# Mutations in a minibinder against a Eubacteriales domain of unknown function

Target sequence: MNDMNGEPLKKHIMDTVKEWQMKIGYRPESMKLYYPAVSLAELLDLPEDAGKEQLQRALLGFAEKEEAFLGKLSFAEREDRWELTVPPEGCTWIHENVPDSPLLTDFIRTITTPGKTLEDVRTCFAHYALPGHPLQEADHVHDGMGRVFFYEGGQPDEYVYCVEEDDFGLTYHRFTMEDYKKII

Starting binder sequence: PDARVIGIDEFDPGGEFLAVILLPNGERVPVRRERANPKKIKAYADTDDPEVLALVEEVVERLRRRR

The two are predicted to dock like this:
Amino acid sequence: MNDMNGEPLKKHIMDTVKEWQMKIGYRPESMKLYYPAVSLAELLDLPEDAGKEQLQRALLGFAEKEEAFLGKLSFAEREDRWELTVPPEGCTWIHENVPDSPLLTDFIRTITTPGKTLEDVRTCFAHYALPGHPLQEADHVHDGMGRVFFYEGGQPDEYVYCVEEDDFGLTYHRFTMEDYKKII
Amino acid sequence: PDARVIGIDEFDPGGEFLAVILLPNGERVPVRRERANPKKIKAYADTDDPEVLALVEEVVERLRRRR
Repeated sequence: MNDMNGEPLKKHIMDTVKEWQMKIGYRPESMKLYYPAVSLAELLDLPEDAGKEQLQRALLGFAEKEEAFLGKLSFAEREDRWELTVPPEGCTWIHENVPDSPLLTDFIRTITTPGKTLEDVRTCFAHYALPGHPLQEADHVHDGMGRVFFYEGGQPDEYVYCVEEDDFGLTYHRFTMEDYKKII
Repeated sequence: PDARVIGIDEFDPGGEFLAVILLPNGERVPVRRERANPKKIKAYADTDDPEVLALVEEVVERLRRRR
């Protein structure tokens, strides 16, 4: 088996599942994640042009290595994406063993509380800023109704949060910096 | 509107939930996507409440228009 590095994929799976558990509550059911092939290759530390057979072998090795934590992962091609299914026991393990981020907890509470604004979101992010890792802001690329928040150096949180205020209230998307750079 | 939307997973890579609708009573209704490509917005929710289904349809239509 090639010497792949599956730690970025493991982290992305855990972060994605945890984020949804925090938004919808923990549920004892499976969760599906969708990855373009180039994203999987990147997260497995493979060449971005890795072929389907190389990806399949890497995914099988990843699944075997992580079974003790994430349960028996399954993979299937769906359209032009790979569908990864985290089984109920993997979602349970994440719920029980991965702590809720204090930042993400406060952020979700802020955006779900009536009357809160983008300034309240800024205050939330500013509260968690660390010395040497200042909060950065930018206007949202689409329609100047929103803001982008991230921390220099990716601490305490590595994600880029795009937050919009509209007639639904405060909505958001979060990205890795690499994904965010692809959409601006 | 009385309902809020939290979390939108319209970008790659992402999870099976397109969005979550927060109802005024505090109930959270996950909206699942039917397509692996998040830009092909087609979605459903596991509910038979006609008022909630109408709201889900409105949210889905607005998400389509944001593109």

The target was a domain of unknown function (DUF) from Eubacteriales, annotated from an E. rectale gene description, and its partner was a 67-residue minibinder. All structures and binding outcomes described here were computed, not measured.

The site combined helical target residues (Trp20, Lys23, Ile24, Ile111 and Thr112) with strands bearing Lys32 to Tyr35 and Thr171 to Phe175. Target loops added Phe168 and charged groups such as Arg27, Glu79 and Asp167. The starting binder met this surface mainly through its first strand and the following loop, with further contacts from two other strands, a later loop and a helix. Each mutant was compared with its parent, the best design up to that point.

## G14V

Gly14, in the loop after the binder's first strand, shared a backbone hydrogen bond with target Tyr34. The valine mutant scored about level with the parent and was not kept. The hydrogen bond survived, and the new side chain lay against target His12, Leu33 and Tyr35. There was apparently room for valine, but filling it brought no net gain.

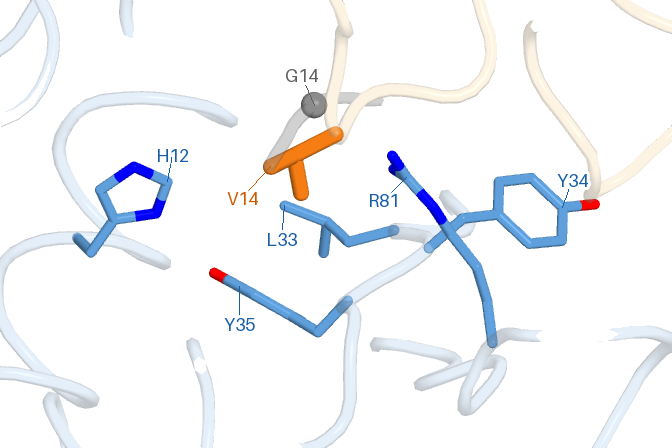
G14V, with the old residue in gray, the new one in orange, and target His12, Leu33, Tyr34 and Tyr35 in blue. Dashes in these pictures mark polar contacts in a single prediction; the discussion ignores those that don't recur across predictions.

## R35Q and V59S

Binder loop residue Arg35 formed a salt bridge with target Glu79, while Val59 in the binder's helix rested on target Phe168. Together, the mutations were predicted to destabilize the complex greatly, and both were discarded. Gln35 only grazed target Arg78 and Glu79, and Ser59 still met Phe168. Losing the ion pair or setting a polar group against an aromatic ring could each have been costly.

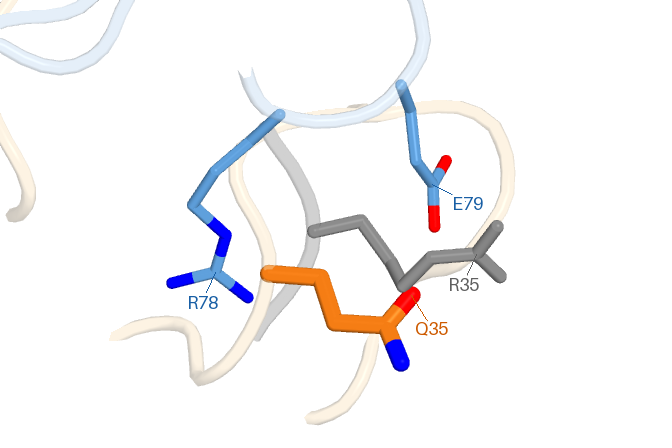
R35Q beside target Arg78 and Glu79.

## L18G

Leu18, in the binder's second strand, made only marginal contact with target Trp20. The glycine mutant was a far poorer predicted binder and was dropped. It could not be placed reliably on the target. Because glycine removes hydrophobic bulk and loosens a strand, the leucine may have been supporting the binder's own fold.

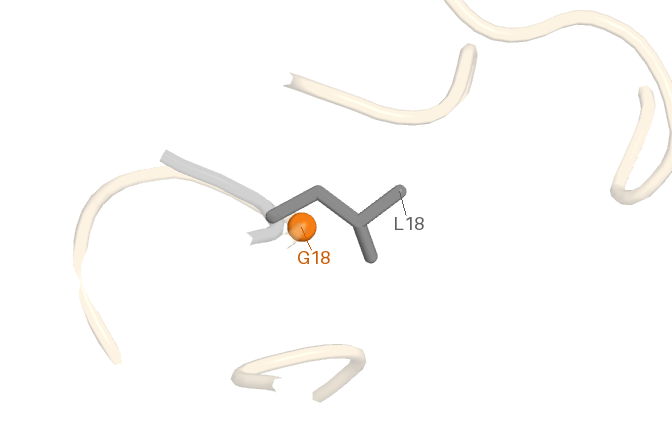
L18G, with no target residue near enough to be drawn.

## R28E

From the binder's third strand, Arg28 lay against target Lys23 and hydrogen-bonded to the backbone of Met22 and Lys23. With glutamate here, the design scored far below the parent, which was retained. Glu28 lost those bonds and scarcely reached target Lys23 and Ile24. A carboxylate cannot donate hydrogen bonds to backbone carbonyls, which probably explained the loss.

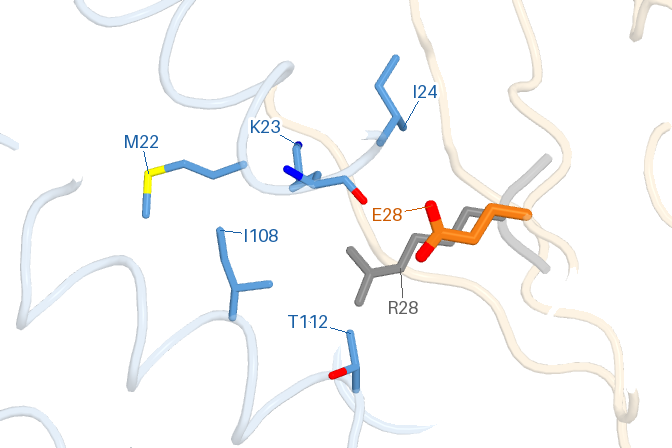
R28E near target Met22, Lys23 and Ile24.

## A3S and R62E

Ala3, near the binder's N-terminus, brushed target Phe168. Binder helix residue Arg62 leaned on the same ring and paired with target Asp167. Predicted stability was essentially unchanged in the double mutant, and neither mutation was kept. Ser3 had no lasting contact, while Glu62 stayed on Phe168 but approached the like charge of target Asp166. The salt bridge at position 62 therefore seemed dispensable.

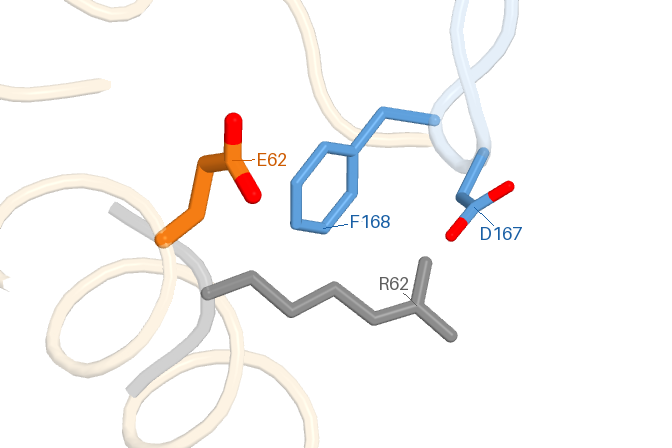
R62E beside target Asp167 and Phe168.

## R28K

Lysine replaced binder Arg28, the hydrogen-bond donor to the backbone of target Met22 and Lys23. The mutant was a comparable predicted binder, so the parent stood. Lys28 still rested on target Lys23 and bonded to its backbone. Set beside the glutamate result, this suggested that a long, positively charged donor was sufficient here.

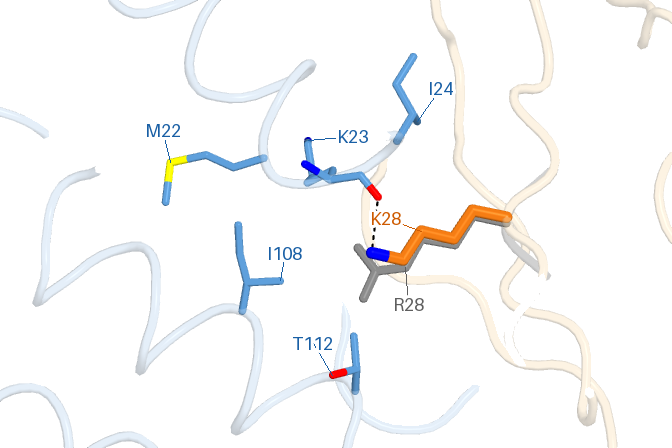
R28K near target Met22, Lys23 and Ile24.

## E10P

Glu10, just beyond the binder's first strand, lay against target His173. Proline made little difference to predicted binding and was not adopted from this mutant. Pro10 only skimmed the histidine, but binder Asp9 came into contact with it, perhaps compensating.

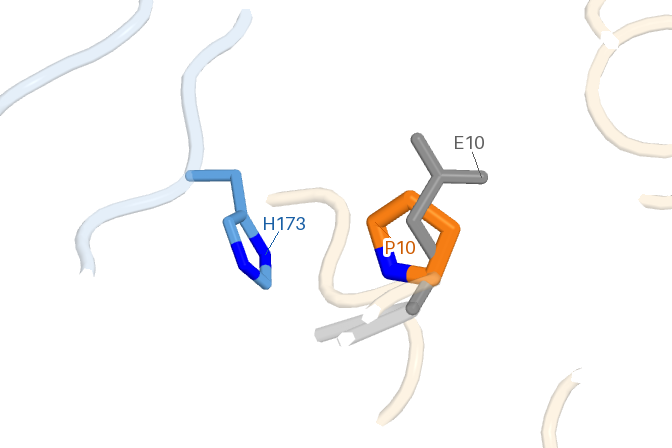
E10P beside target His173.

## P38Y

Binder loop residue Pro38 made glancing contact with target Arg81. Tyrosine was predicted to destabilize the complex and was rejected. The ring found no steady partner, and binder Ile8 and Glu10 lost contacts with target His173, although binder Asp9 gained one. Proline's rigidity may have helped shape the loop, since the local contacts offered little explanation.

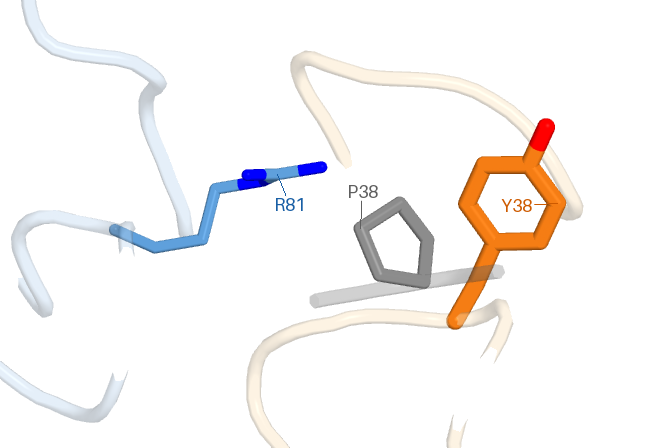
P38Y near target Arg81.

## R35S

Binder Arg35, the salt-bridge partner of target Glu79, was shortened to serine. This mutant scored about the same as the parent and was set aside. Ser35 hydrogen-bonded to Glu79, and binder Lys40 took over the ion pair. Arginine thus appeared replaceable, casting suspicion on V59S in the earlier double mutant, although serine and glutamine need not behave alike.

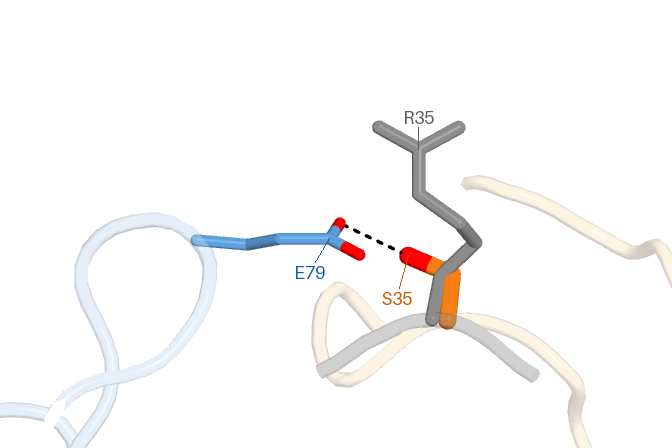
R35S beside target Glu79.

## G7H

Gly7, in the binder's first strand, was only just within reach of target Trp20, Lys23 and Tyr172. Histidine was predicted to stabilize the complex, and the mutant became the parent. His7 nestled against all three residues and hydrogen-bonded to Lys23. Its polar ring probably filled space that glycine had left empty, outweighing hydrogen bonds lost at binder Arg4 and Ile8.

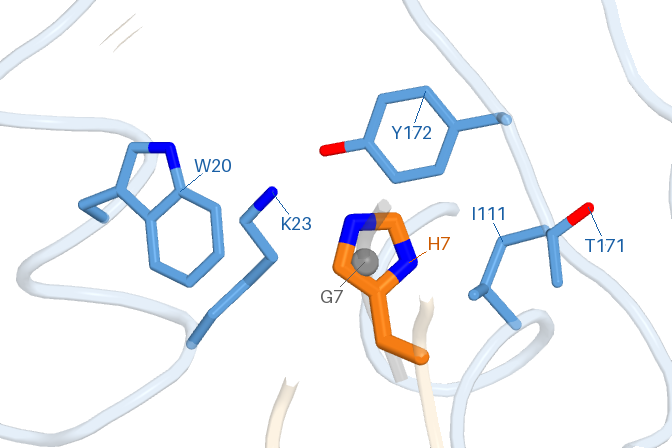
G7H among target Trp20, Lys23 and Tyr172, with the old binder laid onto the new pose.

## E10P and R62Y

In the new parent, binder Glu10 had no steady target contact, and binder Arg62 still engaged target Asp167 and Phe168. The double mutant was a better predicted binder, and both mutations were carried forward. Pro10 met target Tyr172, while Tyr62 lay against target Phe168 and Asp166 and hydrogen-bonded to the latter. Binder His7 meanwhile lost its aromatic contacts and its hydrogen bond.

Tyrosine plausibly suited a target loop offering both a ring and a carboxylate. Proline had been neutral alone, but in a different parent, so the gain could not be assigned to either mutation.

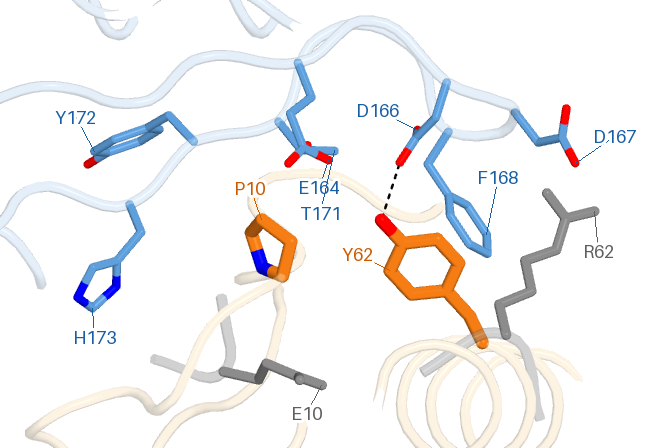
R62Y and E10P with target Asp166, Asp167, Phe168, Tyr172 and His173.

## H7V

Binder His7 now rested against target Lys23, Ile111 and Thr112. The valine mutant scored below the parent, so histidine stayed. Val7 touched target Phe168 and Thr171 instead. Although valine favors strands, it was probably too short to reach the target helices as histidine had.

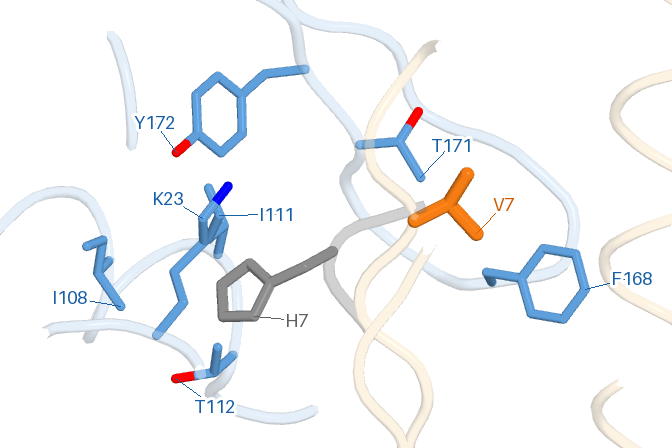
H7V among target Lys23, Ile111, Thr112, Phe168 and Thr171.

## G15S

Binder loop residue Gly15 lightly touched target Lys32, Leu33 and Tyr34. With serine in its place, the design scored above the parent and replaced it. Ser15 lay against target Trp20 and hydrogen-bonded to it, and binder His7 regained contact with that ring. A small hydroxyl side chain likely suited the indole, which offers a polar NH beside its nonpolar surface.

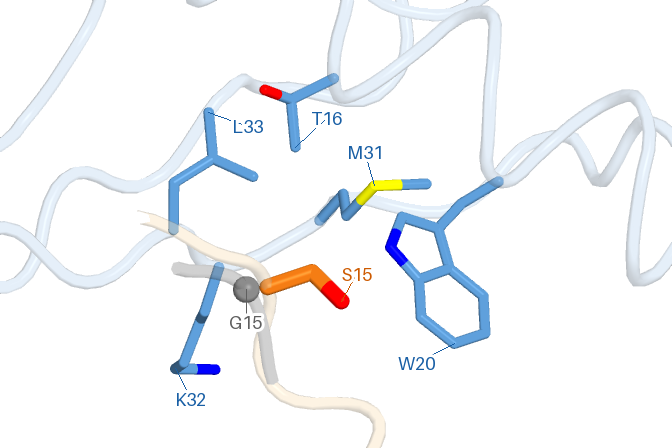
G15S near target Thr16, Trp20, Met31, Lys32 and Leu33.

## P30E

Pro30, in the binder's third strand, sat against target Ile24 and Arg27. A large destabilization was predicted for the glutamate mutant, and it was discarded. Glu30 formed a salt bridge with Arg27 but gave up the contact with Ile24. The ion pair apparently could not repay the loss of nonpolar contact or of proline's backbone restraint.

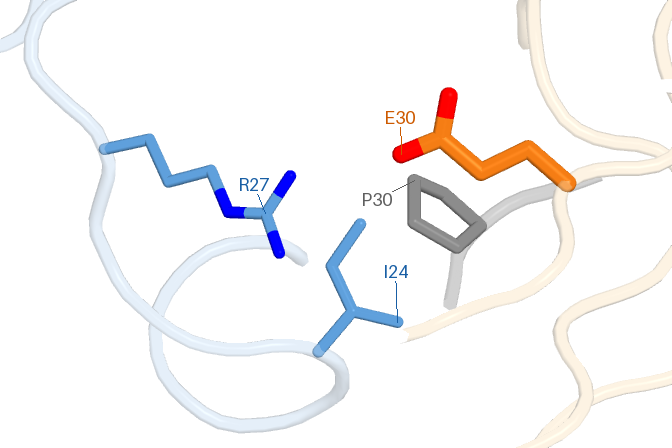
P30E beside target Ile24 and Arg27.

## I8E

Ile8, in the binder's first strand, leaned on target Phe168 and hydrogen-bonded through its backbone to target Thr171. Glutamate gave a much poorer predicted binder and was not kept. Glu8 lost both interactions and hardly reached target Trp20 and His173, while neighboring binder His7 and Asp9 also lost contacts. A charge at this hydrophobic position probably displaced the strand.

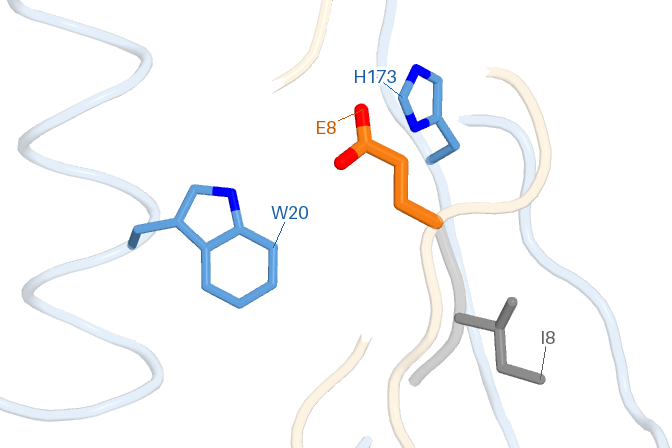
I8E near target Trp20 and His173, with the old binder laid onto the new pose.

## The final design

The best design carried G7H, E10P, G15S and R62Y. It was a far better predicted binder than the starting design, and its interface was modelled with confidence.

Final binder sequence: PDARVIHIDPFDPGSEFLAVILLPNGERVPVRRERANPKKIKAYADTDDPEVLALVEEVVEYLRRRR

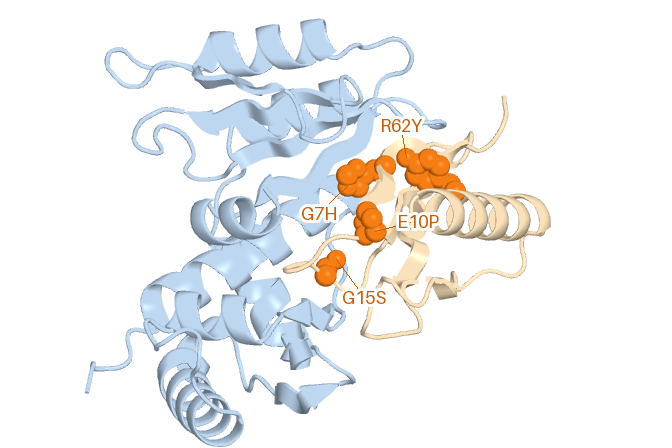
The whole final complex, with the target in pale blue, the binder in pale orange and the mutated side chains as orange spheres.

## What this target wants from a binder

The predictions favored an interface carried by the binder's first strand and the following loop. Hydrophobic binder residues Val5 and Ile8 covered target Phe168, and binder Phe11 lay on target His173 and Phe175. Around target Trp20, the favored binder combination was histidine at position 7 and a small hydroxyl at 15, alongside aromatic Phe17. Backbone hydrogen bonds joined binder positions 14 and 16 to target Tyr34 and Lys32.

Elsewhere on the binder, the predictions favored arginine or lysine at 28 for the backbone of target Lys23, and proline at 30 against target Ile24. Tyrosine at 62, beside target Asp166 and Phe168, was favored in combination with proline at 10. Binder position 14 tolerated valine, and 35 tolerated serine.

The predictions argued against glutamate at binder positions 8, 28 and 30, even where it made a salt bridge, and against pairing R35Q with V59S. They also favored keeping binder Leu18 and Pro38, which hardly touched the target but may have held the binder in shape.